Biochemist: The target is a transposase InsH N-terminal domain-containing protein from Eubacteriales, possibly a single domain of it: MYSIDNQLKIEDFIFPYGELNQNNRWVKLTKIIPWNKFEARYAQKFINNGRPLKPFRIVLGSLIIKQKLNYSDRDTVEAIAENPYLQYFIGLKEFQH

The starting binder is a nanobody: QVQLAESGGGLVQAGGSLRLSCAASGRGGKLISMGWFRQAPGKERDFVAGIRVATGSTYYADSVKGRFTITRDNYKNTLYLQMDSLKPEDTAVYYCKGLAISVSSPSLYNVWGQGTLVTVSS

Predicted complex (target, then binder):
């Protein structure tokens, strides 16, 4: 029996919101995107077969980053890992107890 | 997949010090954050300390502030927890945790070590 607890939850970490420049394009774009509307539509289409779903913000956010920067999947992942603004954009948070 | 392995646990007298290590290995993932958690007998697993890899920012539970120091060596890909002024209340199994992003697709996953026992005697 596989565990559905393996699905990553985006709220596992708290990102230090006040450390980011609010004029950064990714911070501004985060505030404009209607994540809740897209999340509702995504959840309707992908709740099949009992398989765990990846967090929507990560999936859509990564696709947007890839498209805007014209990156490969590999370059997108490396950019996210190196850039706290891209991490913020896909909904990552810093550690919080 | 990224894998984590803890070491450095043991028996120490109150007031003593220990240094825990967590070696990260494996391919196909990049670490975004790492941290230490602990679980005392009969209790839930509690956050101890964490670090964001990209910025080096560190975070501590109130109960360990000023006594514990989290650091990371980028060359060795190893997370450390320096534990000073140890108390019997610090007795627990200490777990290393990482948040990684997969290089094969933009997806995130948690990885845990198997834990290392720290016992602080009076």

Where do they meet?

Structural biologist: At a mostly helical site bordered by a loop carrying target Phe13 and Phe15. Binder CDR3 lies against hydrophobic target residues such as Ile58, Val77 and Ile80, while CDR1 and CDR2 reach that loop and the region around target Ala81 and Gln87. All structures and binding effects here are computed, not measured. Numbering is sequential along each chain.

Biochemist: What does p.Met34Glu do in CDR1?

Structural biologist: Predicted binding is unchanged. Met34 has no stable target contact, and glutamate only grazes target Phe13 and Phe15. The pose shifts, bringing binder Tyr59 against target Phe15 and separating binder Leu108 from target Leu8.

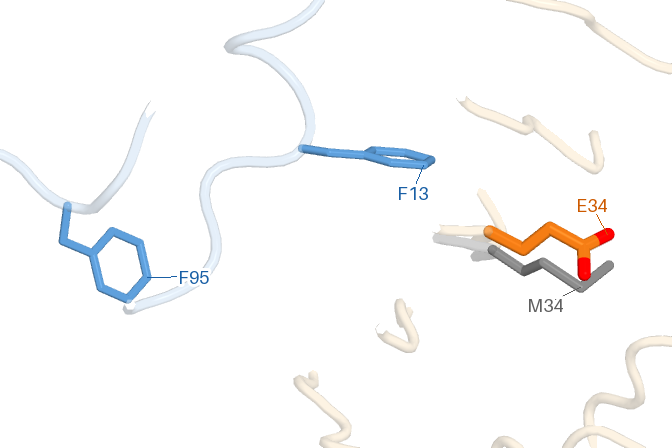
The p.Met34Glu replacement with target Phe13 and Phe95, showing the old side chain in gray, the new in orange and target residues in blue. The close-ups each come from a single predicted structure, whose polar contacts are dashed; the text goes by what most predictions agree on, which may be fewer bonds.

Biochemist: And p.Met34Val?

Structural biologist: Predicted affinity stays about the same. The shorter, branched side chain merely brushes target Phe15.

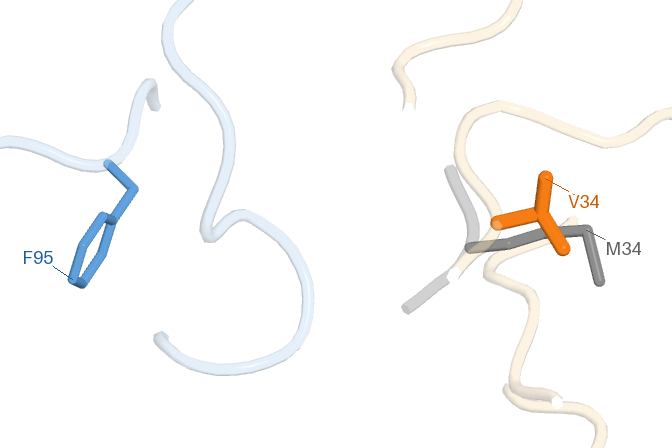
The p.Met34Val replacement with target Phe95.

Biochemist: What about p.Asn110Gly in CDR3?

Structural biologist: It matches the start in silico. Asn110 rests against target Leu8 and hydrogen-bonds to target Asp12. Glycine loses both contacts, the pose shifts and binder Leu108 leaves target Leu8, suggesting these interactions are dispensable.

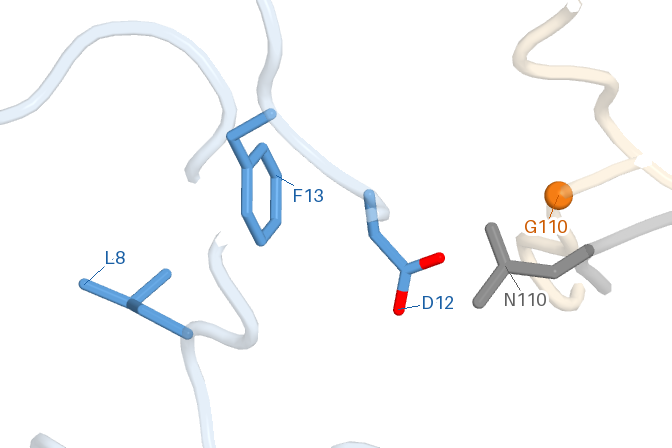
The p.Asn110Gly replacement with target Leu8, Asp12 and Phe13.

Biochemist: How does p.Ser107Thr/p.Asn110Asp fare?

Structural biologist: Predicted binding is unchanged. Thr107 lightly touches target Lys54, where serine has no stable partner, while Asp110 gives up the asparagine's contacts.

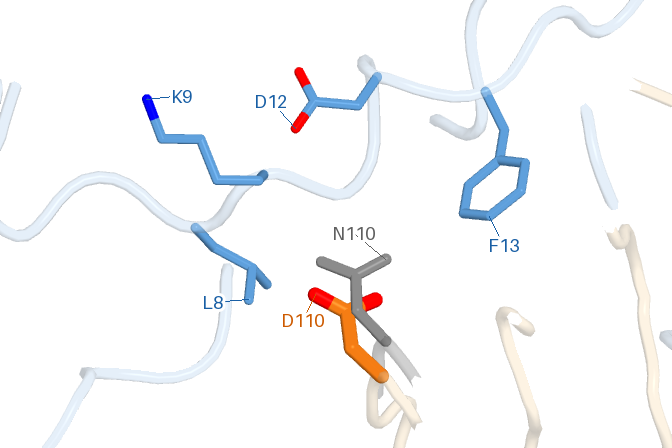
The p.Asn110Asp replacement with target Leu8, Lys9, Asp12 and Phe13.

Biochemist: And p.Met34Leu?

Structural biologist: The modelled interface holds level. Like methionine, leucine is hydrophobic and finds no lasting target contact.

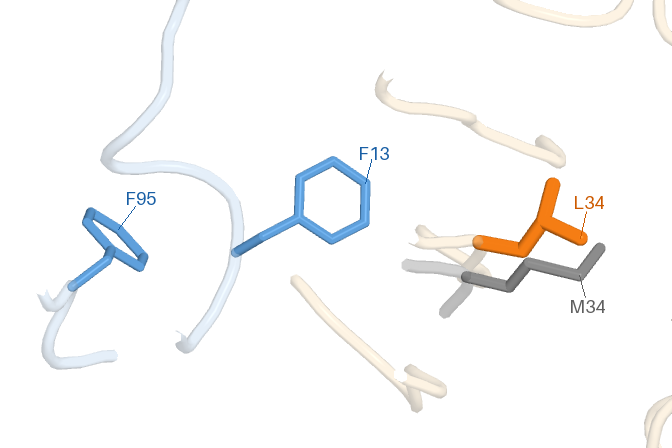
The p.Met34Leu replacement with target Phe13 and Phe95.

Biochemist: What about p.Ser57Ala/p.Tyr109Trp, in CDR2 and CDR3?

Structural biologist: Predicted affinity is similar. Neither residue at 57 engages the target, and tryptophan loses tyrosine's faint contact with target Leu8. Binder Leu108 also leaves that residue, while binder Lys30 gains a salt bridge with target Glu78.

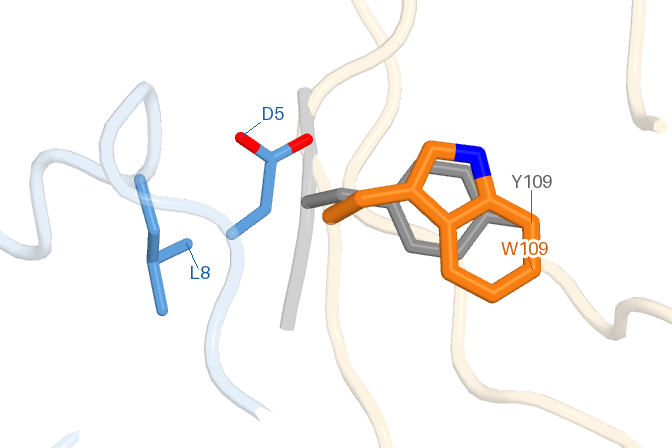
The p.Tyr109Trp replacement with target Asp5 and Leu8.

Biochemist: And p.Ser57His?

Structural biologist: Predicted binding is unchanged. The larger histidine just reaches target Pro16 and Glu19, and binder Asn110 loses its hydrogen bond to target Asp12.

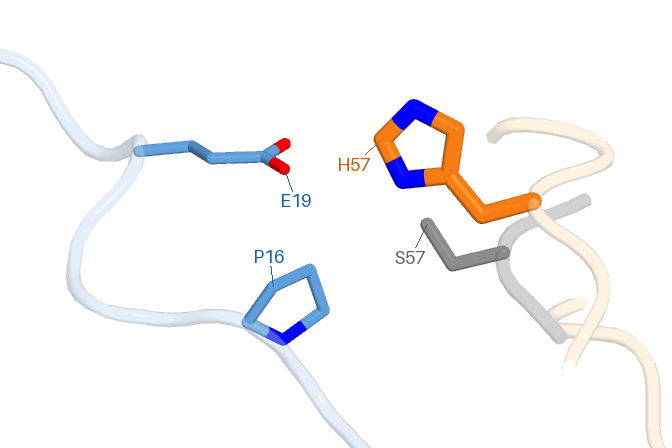
The p.Ser57His replacement with target Pro16 and Glu19.

Biochemist: What happens with p.Ser33Asp/p.Arg52Asn, in CDR1 and CDR2?

Structural biologist: This candidate ties in silico with the start, which remains the current lead. Asp33 keeps serine's contact with target Phe13, adds target Phe15 and forms a salt bridge with target Lys93. Arg52 lies against target Phe15 and hydrogen-bonds to target Gln87, whereas the shorter asparagine only skims Gln87 and Lys93. Binder Tyr59 gains target Phe15, and binder Asn110 loses its hydrogen bond. Gains and losses may cancel.

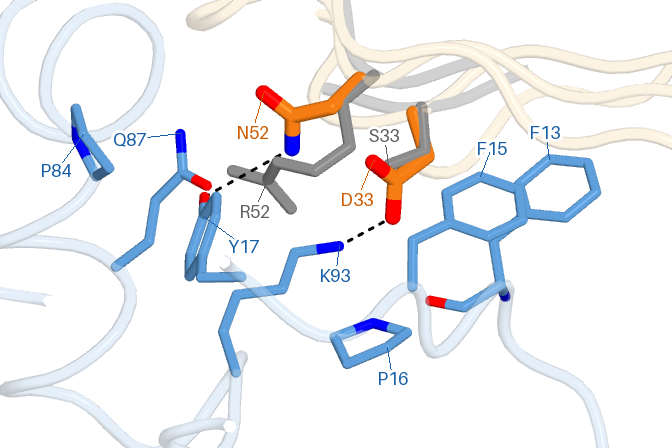
The p.Ser33Asp/p.Arg52Asn replacements with target Phe13, Phe15, Gln87 and Lys93.

Biochemist: And p.Asn110Ser?

Structural biologist: Predicted affinity hardly moves. In a shifted pose, serine grazes target Gln7 and Leu8 without bonding to target Asp12, again suggesting that bond matters little.

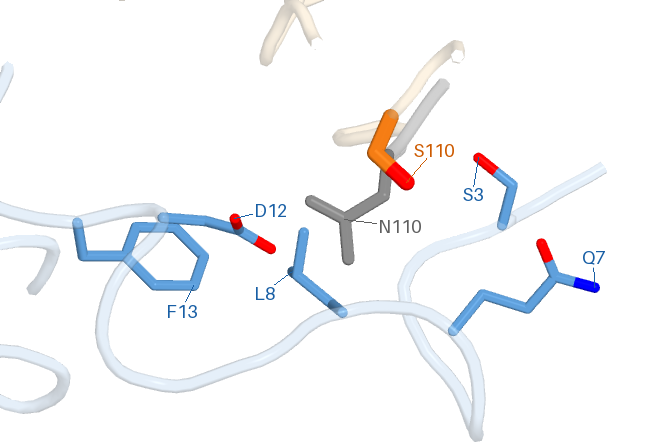
The p.Asn110Ser replacement with target Gln7, Leu8 and Asp12.

Biochemist: What about p.Met34Glu/p.Arg52His?

Structural biologist: Predicted binding is greatly improved, and this becomes the current lead. His52 keeps arginine's contact with target Phe15 and hydrogen bond to target Gln87, and adds a bond to target Tyr17. Glu34 only brushes target Phe13. As the pose shifts, binder Thr55 meets target Phe15, binder Leu108 leaves target Leu8, and binder Asn110 loses its bond.

A compact ring that can both pack and hydrogen-bond may suit this partly aromatic, partly polar patch. Since p.Met34Glu alone is neutral, histidine seems important, but it may need the glutamate alongside it. Both carry forward.

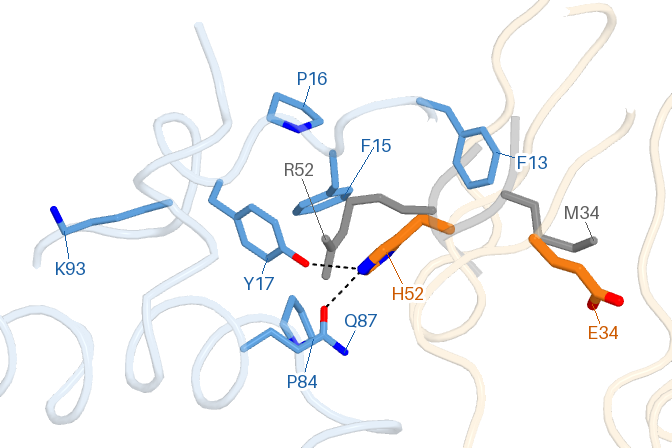
The p.Met34Glu/p.Arg52His replacements with target Phe13, Phe15, Tyr17 and Gln87.

Biochemist: On that background, what does p.Ser107Tyr do?

Structural biologist: It is predicted to bind more weakly. Serine skims target Ile58, while tyrosine settles against target Lys54. Binder His52 loses its bond to target Tyr17 and binder Thr55 leaves target Phe15, so the bulky ring may disturb how CDR2 sits.

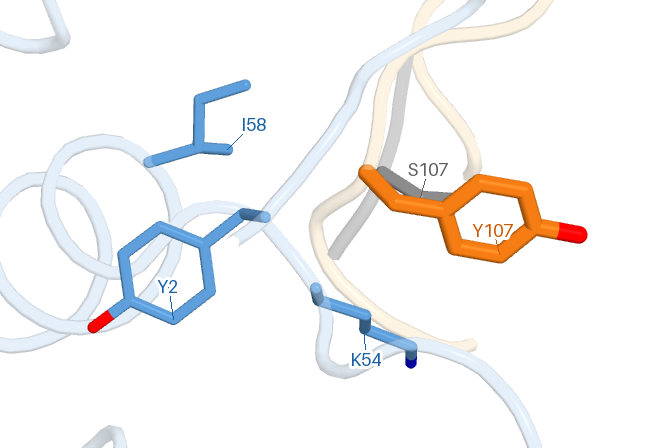
The p.Ser107Tyr replacement with target Tyr2, Lys54 and Ile58.

Biochemist: And p.Pro106Phe, next door in CDR3?

Structural biologist: Predicted affinity is higher, making this the current lead. Proline contacts target Ser62, whereas phenylalanine nestles among target Ser62, Leu63, Lys66, Asp73, Thr76 and Val77. The ring probably fills space along the helices that proline leaves empty.

The pose also shifts. Binder Arg27 gains a backbone hydrogen bond with target Arg74, although their positive charges come close. Binder Thr55 leaves target Phe15, and binder Ser105 loses a hydrogen bond to target Lys54.

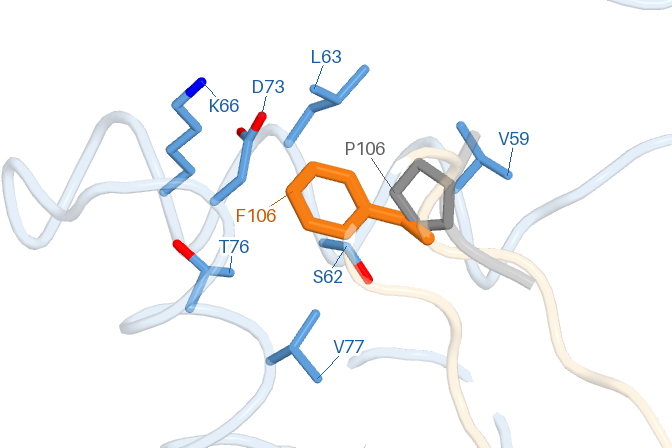
The p.Pro106Phe replacement with target Ser62, Leu63, Lys66, Asp73, Thr76 and Val77.

Biochemist: How does p.Ser33Asn/p.Leu108Tyr compare?

Structural biologist: It underperforms in silico. Ser33 has no stable contact in the current lead, while asparagine meets target Phe13 and Ile14 and bonds to the latter's backbone. Tyr108 keeps leucine's contacts with target Ile58 and Leu92, adding target Leu8 and Ile90. However, binder Arg27 loses its backbone bond, and binder Ile32 trades target Gln87 for Phe13. Those losses may outweigh the gains, though neither replacement can be blamed alone.

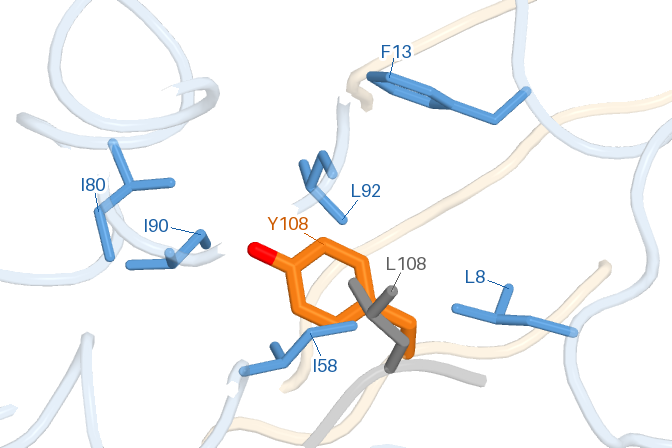
The p.Leu108Tyr replacement with target Leu8, Ile58, Ile90 and Leu92.

Biochemist: And p.Gly50Val/p.Leu108Met?

Structural biologist: Predicted binding is unchanged. In CDR2, valine turns glycine's slight touch on target Ile14 into packing against target Glu11 and Ile14. Met108 keeps target Ile58 but loses Leu92, and the shifted pose brings binder Leu99 onto target Leu8.

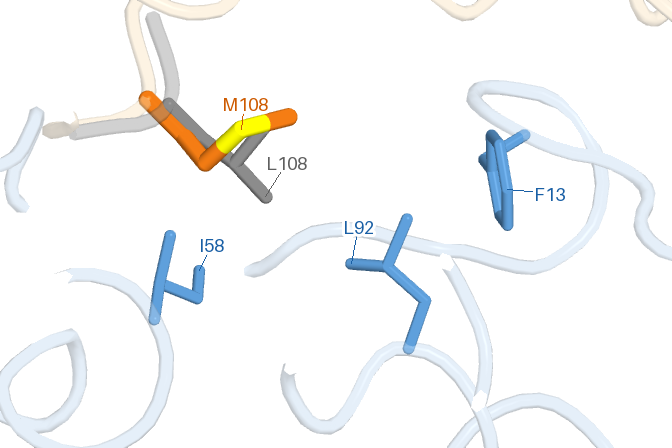
The p.Leu108Met replacement with target Phe13, Ile58 and Leu92.

Biochemist: What about p.Ser107Thr by itself?

Structural biologist: The modelled interface is no better or worse. Serine now lacks a stable partner, and the slightly larger threonine only grazes target Val59.

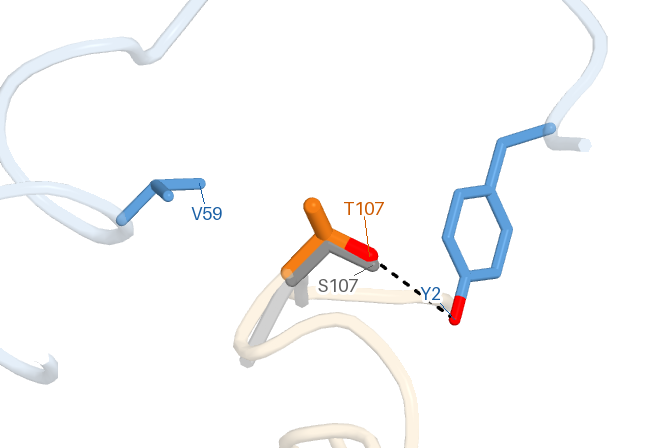
The p.Ser107Thr replacement with target Tyr2 and Val59.

Biochemist: What does p.Leu31Gly/p.Ile32Pro do in CDR1?

Structural biologist: The modelled interface deteriorates. Position 31 still skims target Ala81, and position 32 still sits against target Ala81 and Gln87. Nearby, binder Arg27 loses its backbone bond, and binder Lys30 exchanges packing against target Val77 and Glu78 for a salt bridge with target Glu82. Glycine loosens a backbone and proline restricts it, so together they may reshape the loop.

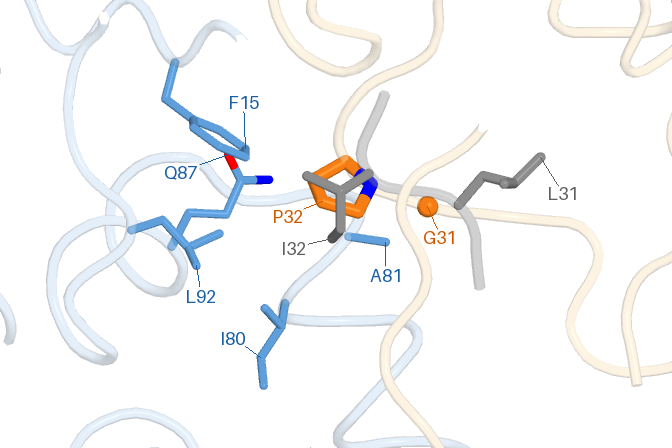
The p.Leu31Gly/p.Ile32Pro replacements with target Ile80, Ala81 and Gln87.

Biochemist: And p.Ser33Thr/p.Tyr59Leu?

Structural biologist: Predicted affinity is about the same. Thr33 gains target Phe13 and Phe15, while Leu59 in CDR2 retains tyrosine's contact with target Ile14. The contacts don't explain why the added packing brings no benefit.

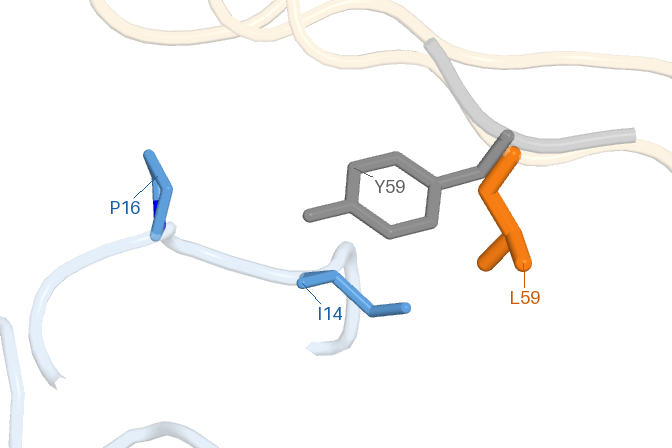
The p.Tyr59Leu replacement with target Ile14 and Pro16.

Biochemist: How about p.Phe106Tyr?

Structural biologist: It matches the current lead in silico. Tyrosine keeps most of phenylalanine's contacts, losing target Lys66 and adding a hydrogen bond to target Asp73. The shared aromatic ring appears to be what matters.

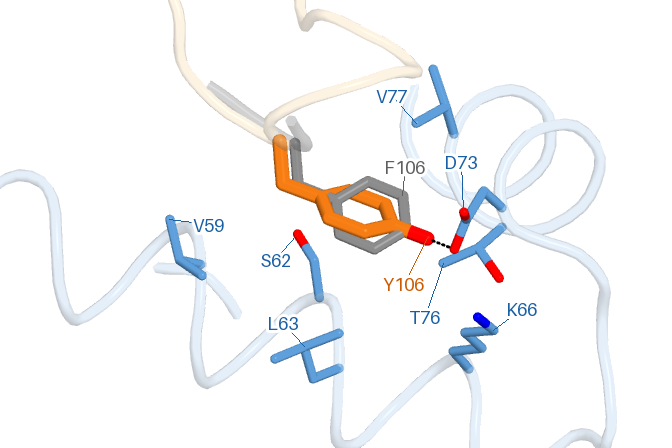
The p.Phe106Tyr replacement with target Ser62, Lys66, Asp73 and Val77.

Biochemist: And p.Tyr59Phe/p.Ser105Asn?

Structural biologist: Predicted binding is unchanged. Phe59 lies against target Ile14 without tyrosine's hydroxyl, and Asn105 in CDR3, like serine, only brushes target Val59.

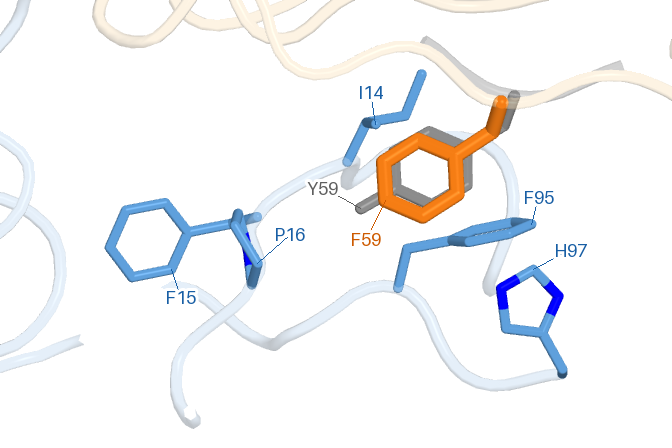
The p.Tyr59Phe replacement with target Ile14, Phe15 and Pro16.

Biochemist: Which candidate is best overall?

Structural biologist: The one carrying p.Met34Glu/p.Arg52His/p.Pro106Phe. It far outperforms the start in silico, with moderate confidence in its modelled interface. Its sequence is: QVQLAESGGGLVQAGGSLRLSCAASGRGGKLISEGWFRQAPGKERDFVAGIHVATGSTYYADSVKGRFTITRDNYKNTLYLQMDSLKPEDTAVYYCKGLAISVSSFSLYNVWGQGTLVTVSS

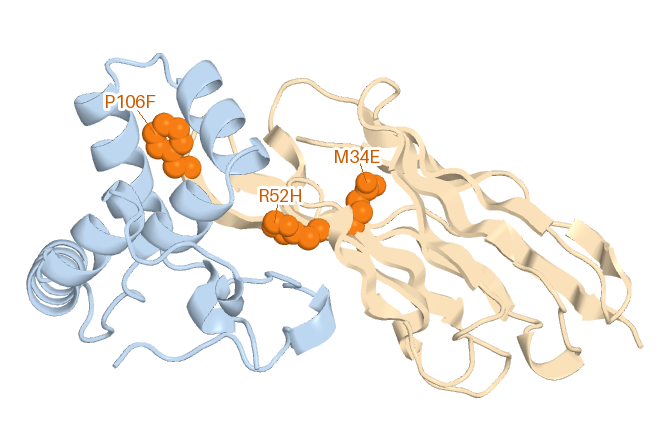
The final complex, with the target pale blue, the binder pale orange and side chains that differ from the start as orange spheres.

Biochemist: So what does this target want from a binder?

Structural biologist: The predictions favor phenylalanine or tyrosine at binder position 106, against the helical surface around target Ser62 and Val77. They also favor histidine at binder position 52, seen only with Glu34, meeting target Ile14 and Phe15 and hydrogen-bonding to target Gln87.

Hydrophobic binder residues Leu99, Ile101, Val103 and Leu108 supply further packing across target Phe13, Ile58, Val77, Ile80 and Leu92. Binder Arg27, Lys30 and Ile32 hold CDR1 against the target, and tyrosine, phenylalanine or leucine at binder position 59 covers target Ile14. Binder positions 57 and 110 tolerate the replacements tried.

The predictions disfavor tyrosine at binder position 107, at least beside Pro106, and the pairs p.Leu31Gly/p.Ile32Pro and p.Ser33Asn/p.Leu108Tyr. Each loses existing CDR1 or CDR2 contacts, so a new contact is best judged by what happens to the rest of the modelled interface.